# A helical minibinder on a JAB domain-containing protein

The surface this binder covered was a helix with exposed hydrophobic side chains, flanked by charged residues and loops. It belongs to a JAB domain-containing protein from Lactobacillus gallinarum, and the 77-residue minibinder laid two helices against it. All structures and outcomes here come from computed predictions, not from measurements of binding.

Target sequence: MEETKKLVSLMNKDELLEVVKHDLDAAGINSTCDIQREMETGVFGRNFSERGLQAYIRLLKIELAEATSERPRFMDSNMFGEYFAGKYAQLEFEELHLISLNGQLEITSDDLIASGTVNRASFPMNKLFRIMCLNSQPNFMLVHNHPSGILRPSAQDITTAQNVKKLAKIAGLDFLDNFIVANGKSLSFRERELMQL

Starting binder: SEDDAEADLEAILFLFEIARQILRLLRKVMRRIRSGGNSDKLKELAKILKELLEDVIEILEKILEIYERHRRELDSS

The predicted pose of the binder on its target:
Amino acid sequence: MEETKKLVSLMNKDELLEVVKHDLDAAGINSTCDIQREMETGVFGRNFSERGLQAYIRLLKIELAEATSERPRFMDSNMFGEYFAGKYAQLEFEELHLISLNGQLEITSDDLIASGTVNRASFPMNKLFRIMCLNSQPNFMLVHNHPSGILRPSAQDITTAQNVKKLAKIAGLDFLDNFIVANGKSLSFRERELMQL
Amino acid sequence: SEDDAEADLEAILFLFEIARQILRLLRKVMRRIRSGGNSDKLKELAKILKELLEDVIEILEKILEIYERHRRELDSS
Repeated sequence: MEETKKLVSLMNKDELLEVVKHDLDAAGINSTCDIQREMETGVFGRNFSERGLQAYIRLLKIELAEATSERPRFMDSNMFGEYFAGKYAQLEFEELHLISLNGQLEITSDDLIASGTVNRASFPMNKLFRIMCLNSQPNFMLVHNHPSGILRPSAQDITTAQNVKKLAKIAGLDFLDNFIVANGKSLSFRERELMQL
Repeated sequence: SEDDAEADLEAILFLFEIARQILRLLRKVMRRIRSGGNSDKLKELAKILKELLEDVIEILEKILEIYERHRRELDSS
């Protein structure tokens, strides 16, 4: 049996819960649908895998952030994708958003860069960089939605992301990821290796 | 050694329990703050619990690294 296992540091909360649930089930601990409550009241045995231990620690970090958060703070691209999919779920038109993040990967701003039907519109590069300069943050992401519900990026989407990454590198800024969101789901360019130079 | 890996694992499991107790209390304190219990003492307690849980998580990460190294050493011997 071959399986390419995703790194725990890249997993979202649901994926982390499934890893822990798998170890709990293998240990013979009967849990309900609410695995998070079981983690708070369950018994851990020696049957936990190293991957399960890693996932548990990551879940503790996520739950601490949720309990105390005034701003979204995510360590993994899947967590960002779920956040953006939810945030932009109800948009009627395509919108391009600049997400600025500080050195601790906390989102500091969400700026609308363009809106409306964009079928071959020139990418607003000068506006993007102007706002990035004003925000003065070392890290950023781009997000846009597809009202059509189709996550698949166009060739133009990919070329634009690569061009933004080249220019950001010259400017000393870190372009962390580009997300497309549609129909409550997200697609990360970084995970799909669409931002390679 | 096998004894070292077992000690690491037992420490991890104990600290998981400690972390859950702190998190449970922190959630209770935050719930009171958000529902209008706006005393400076509640806010200070929340800060202390947050910092304590951060420290426990940092220790967990370090012990897990040590545990993983001990496991790799056992696998290669």

Each mutant changed one binder residue and was compared with the baseline, the best design up to that point.

## 1. L26Y

L26, on the binder's first helix, rested against target T68. Note that L26Y was expected to leave the complex about as stable as before. The tyrosine hydrogen-bonded to T68 and also reached target L64 and A67, but these extra contacts brought no clear benefit, and leucine stayed.

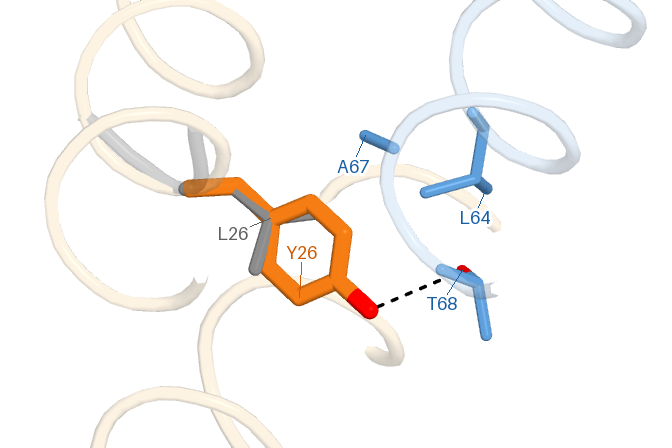
L26Y beside target L64, A67 and T68, with the old side chain gray, the new one orange and target residues blue. Only one of the repeated predictions is pictured each time, with dashes for its possible hydrogen bonds; the description keeps to bonds found in a majority of the models.

## 2. K50Q

K50, on the second helix, also leaned on target T68. For K50Q, the prediction was essentially no change in binding. Glutamine kept that contact and added target L64, suggesting that the positive charge mattered little. The mutation was not kept.

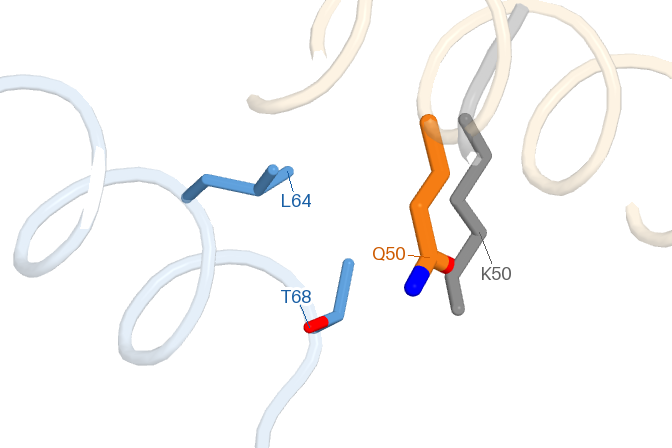
K50Q with target L64 and T68.

## 3. I57Q

Binder I57, midway along the second helix, sat against target L60 and K61. The way I read the prediction, I57Q was a large loss for binding. The mutant could not be placed reliably on the target, so it was dropped. A polar amide probably suits this greasy spot poorly.

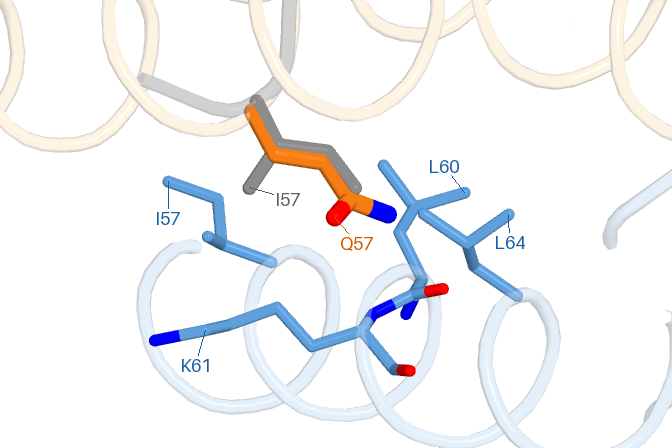
I57Q with target I57, L60, K61 and L64.

## 4. R20E

R20, on the first helix, hydrogen-bonded to target Y56 and the backbone of M39 and G42, and lay against M39, E40 and F44. Next to the baseline, R20E was predicted to bind worse. Glutamate kept only the Y56 bond, and the binder shifted. A negative charge near target E40 may have been unwelcome, and arginine stayed.

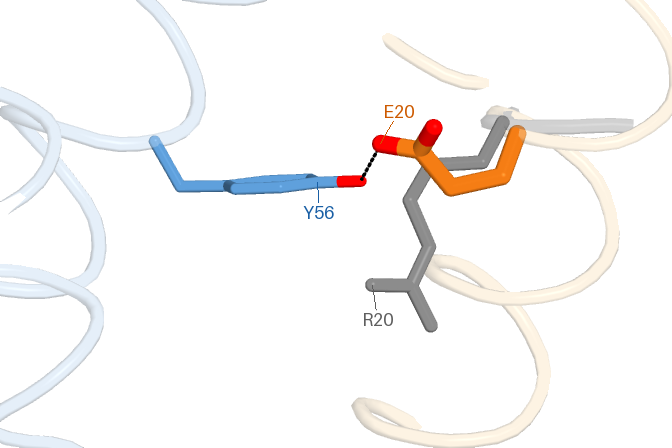
R20E with target Y56.

## 5. F16L

F16, on the first helix, spanned target L53, Y56, I57 and L60. F16L was expected to leave the strength of the complex about unchanged. Leucine touched target F44 and Y56 instead, so a smaller hydrophobic residue apparently sufficed. The baseline kept its phenylalanine.

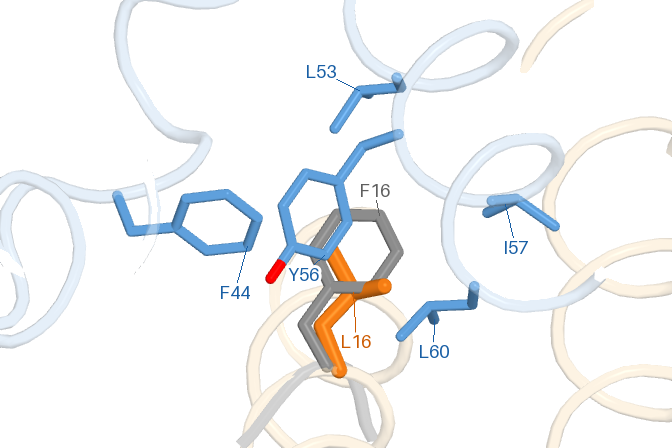
F16L with target F44, L53, Y56, I57 and L60.

## 6. E68Y

E68, late in the second helix, hydrogen-bonded to target Q54 and pressed against the like-charged E50. The computed result for E68Y was no real change in binding. Tyrosine still touched E50, without the repulsion but also without the Q54 bond. Those effects may have cancelled, and it was not adopted.

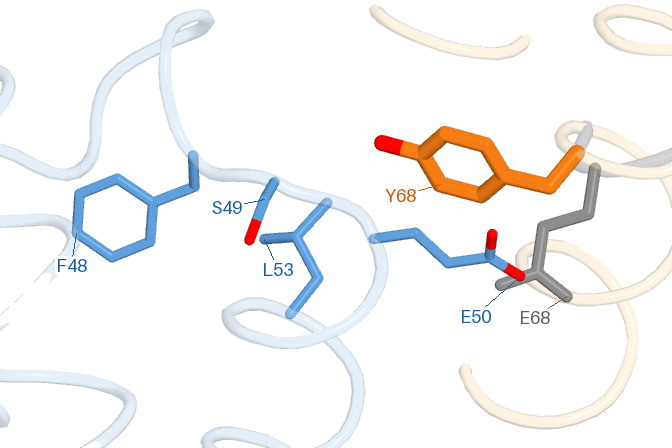
E68Y with target F48, S49, E50 and L53.

## 7. L9I

L9, early in the first helix, touched target L53. As I read it, L9I was a non-event for predicted binding. Isoleucine lay against target R46 instead, apparently an even trade, and the baseline stood.

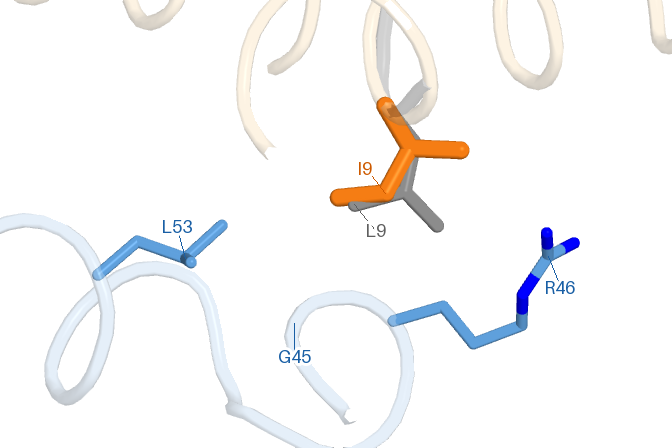
L9I with target G45, R46 and L53.

## 8. L9F

Here the same leucine, next to target L53, became phenylalanine. Against the baseline, L9F was predicted to bind about equally well. The ring kept L53 and reached target F48, suggesting room for hydrophobic side chains of different shapes. It was not carried forward.

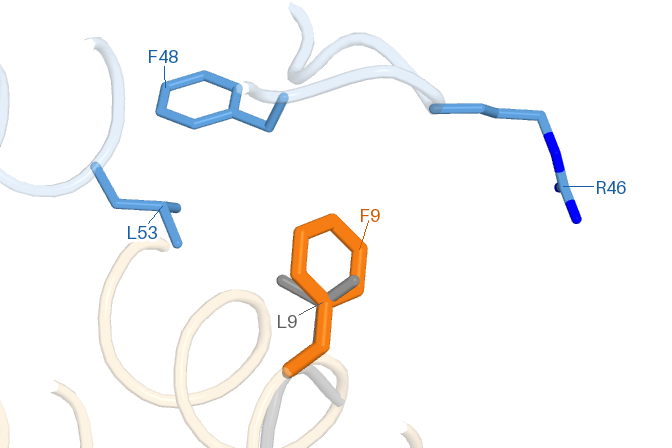
L9F with target R46, F48 and L53.

## 9. L53F

Binder L53, on the second helix, met target L64. L53F was expected to strengthen the complex, and it became the baseline. The ring touched both target L60 and L64, probably covering that hydrophobic patch more fully. The binder also shifted: its E6 formed a salt bridge with target R46 and its E54 reached target L64, while its R20 lost contact with target E40 and the M39 backbone.

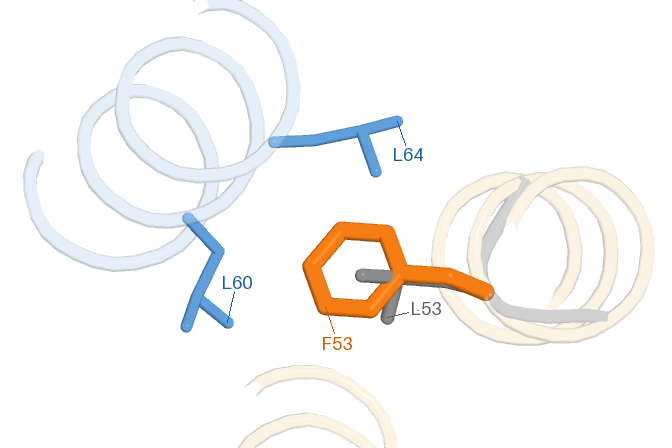
L53F with target L60 and L64.

## 10. R31K

R31, late in the first helix, had no persistent contact with the target. For R31K, predicted binding stayed about the same. Lysine found no lasting partner either, unsurprising for a conservative swap at the periphery, and arginine remained.

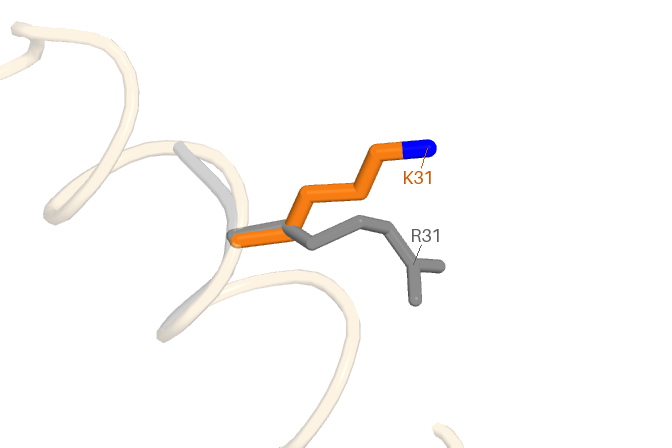
R31K, with no target residue near enough to draw.

## 11. Y67D

Y67, on the second helix, lay against target L53. To my eye, Y67D was a plain loss for predicted binding. Aspartate made no lasting contact, and binder L60 and L64 both let go of target I57. The ring had probably helped seat this end of the helix, and it was retained.

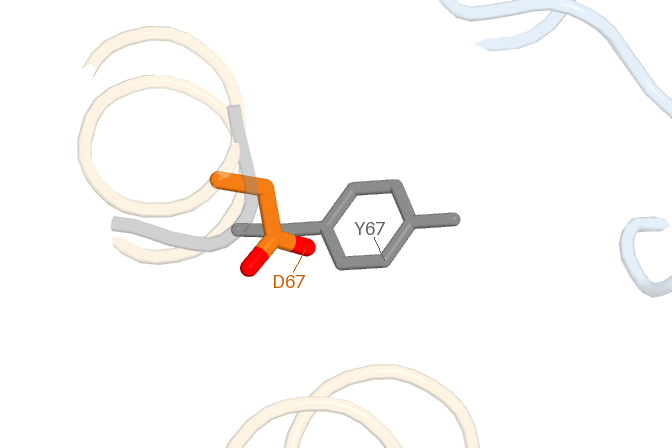
Y67D, with no target residue in drawing range.

## 12. R20L

In this baseline, binder R20 held only its hydrogen bond to target Y56. By comparison, R20L was predicted to bind about equally well. Leucine traded that bond for contact with target F44, which binder F16 now touched too. Arginine stayed but seemed dispensable, so the earlier glutamate may have suffered from its own charge, though it was tested on a different baseline.

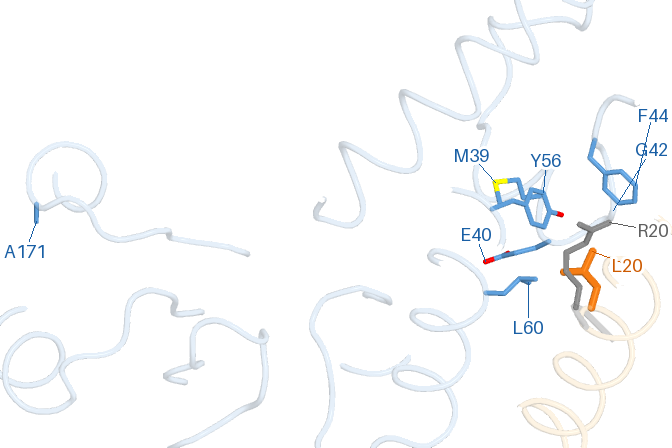
R20L with target M39, E40, G42, F44, Y56 and L60.

## 13. L64I

Binder L64, on the second helix, nestled among target L53, Q54 and I57. Note that L64I was expected to weaken the complex. Isoleucine kept target L53 and I57 but lost Q54, the binder shifted, and its E68 lost the hydrogen bond to Q54. Branching close to the backbone probably fitted less well, so leucine stayed.

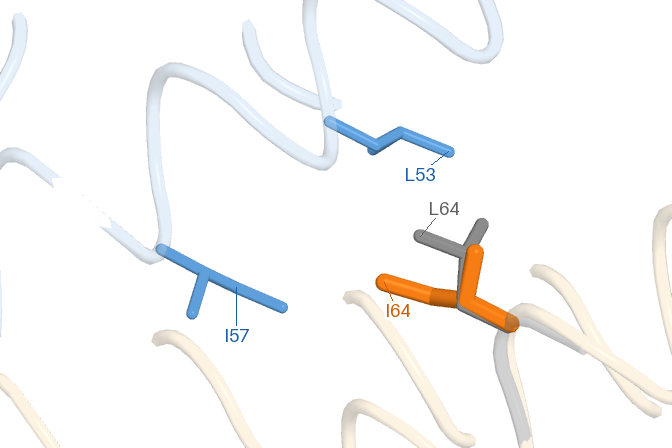
L64I with target L53 and I57.

## 14. I57D

Binder I57, still against target L60 and K61, was changed to aspartate. The prediction for I57D was a far worse binder, and it was discarded. As with glutamine, no dependable binding mode emerged, despite the nearby positive charge of K61. Both results suggest a high cost for burying a polar group here.

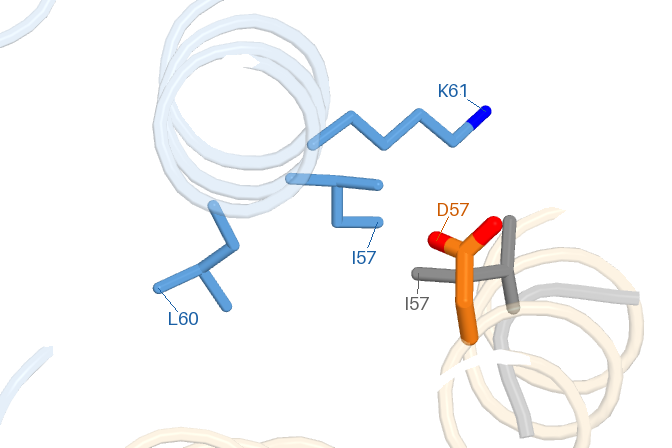
I57D with target I57, L60 and K61.

## 15. L9Q

Binder L9 now only grazed target R46 and L53. I read L9Q as a loss for predicted binding. Glutamine hydrogen-bonded to the R46 backbone, but the salt bridge from binder E6 to R46 disappeared. Since isoleucine and phenylalanine had been tolerated earlier, the position seems to prefer a nonpolar residue. Leucine was kept.

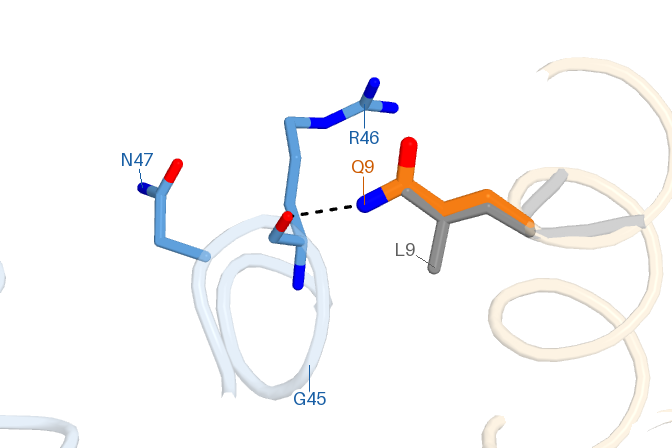
L9Q with target G45, R46 and N47.

## 16. E68M

Binder E68 still bonded to target Q54 while crowding the negative E50. Next to the baseline, E68M was predicted to bind far better, and it took over as the baseline. Methionine lay against E50 with no Q54 bond. Elsewhere, binder I57 gained contact with target I57, and binder E10 lost its salt bridge to target R46. Relief of repulsion probably helped, but tyrosine had also removed the charge, without benefit. Methionine's slim, flexible shape, or the intervening L53F mutation, may account for the difference.

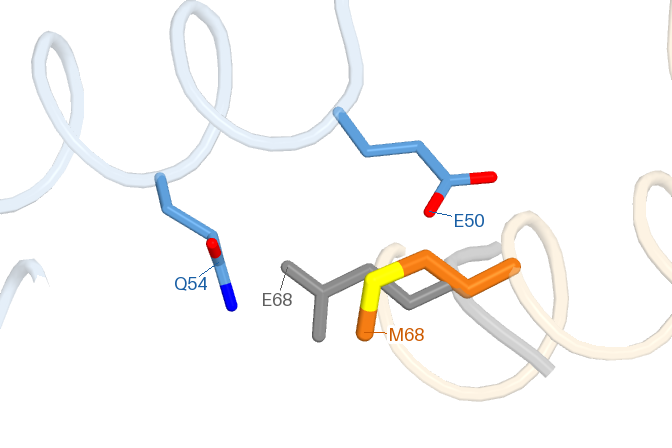
E68M with target E50 and Q54.

## 17. A19V

A19, on the first helix, just brushed target L60. A19V was expected to weaken the complex greatly, and alanine stayed. Valine made fuller contact with L60, while binder L13 lost target V43. The contacts do not explain so large a drop, though crowding or valine's poorer helix propensity might.

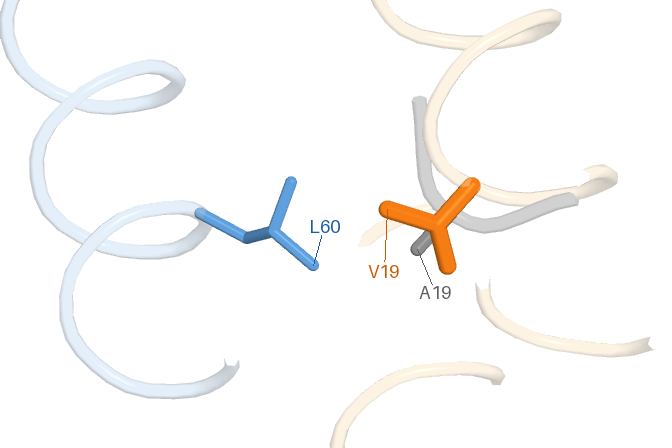
A19V with target L60.

## What this target wants from a binder

The best design carried L53F and E68M. It was predicted to bind far better than the starting binder, with a confidently modelled interface.

Final binder: SEDDAEADLEAILFLFEIARQILRLLRKVMRRIRSGGNSDKLKELAKILKELFEDVIEILEKILEIYMRHRRELDSS

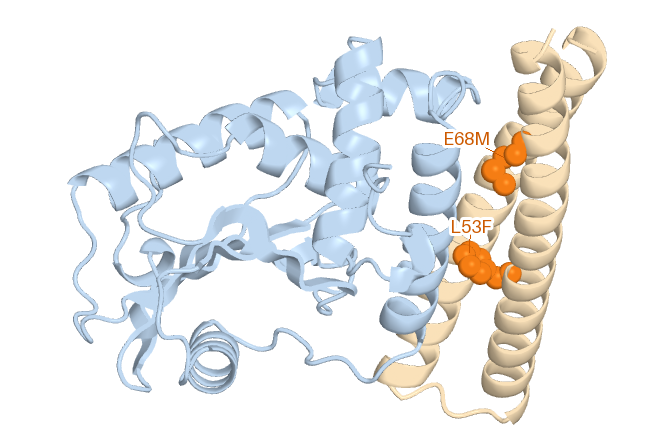
The final complex, with the target pale blue, the binder pale orange and the side chains that differ from the start as orange spheres.

The predictions favor a hydrophobic face over target L53, I57, L60 and L64, carried mainly by the binder's second helix. On the binder, that means phenylalanine at 53, isoleucine at 57, leucine rather than isoleucine at 64, tyrosine rather than aspartate at 67, and methionine at 68, opposite target E50. On the first helix, they favor nonpolar residues at 9 and 16, with some latitude in size, and a small alanine at 19.

Around this core, the final model showed salt bridges from binder E6, R27 and E61 to target R46, E63 and K61, respectively, though none of those binder residues was mutated. Binder positions 26, 31 and 50 tolerated the substitutions tried, and 20 accepted leucine.

Above all, the predictions argue against polar or charged residues at binder position 57 and valine at 19. They also disfavor glutamine at 9 and acidic side chains at 20, 67 and 68.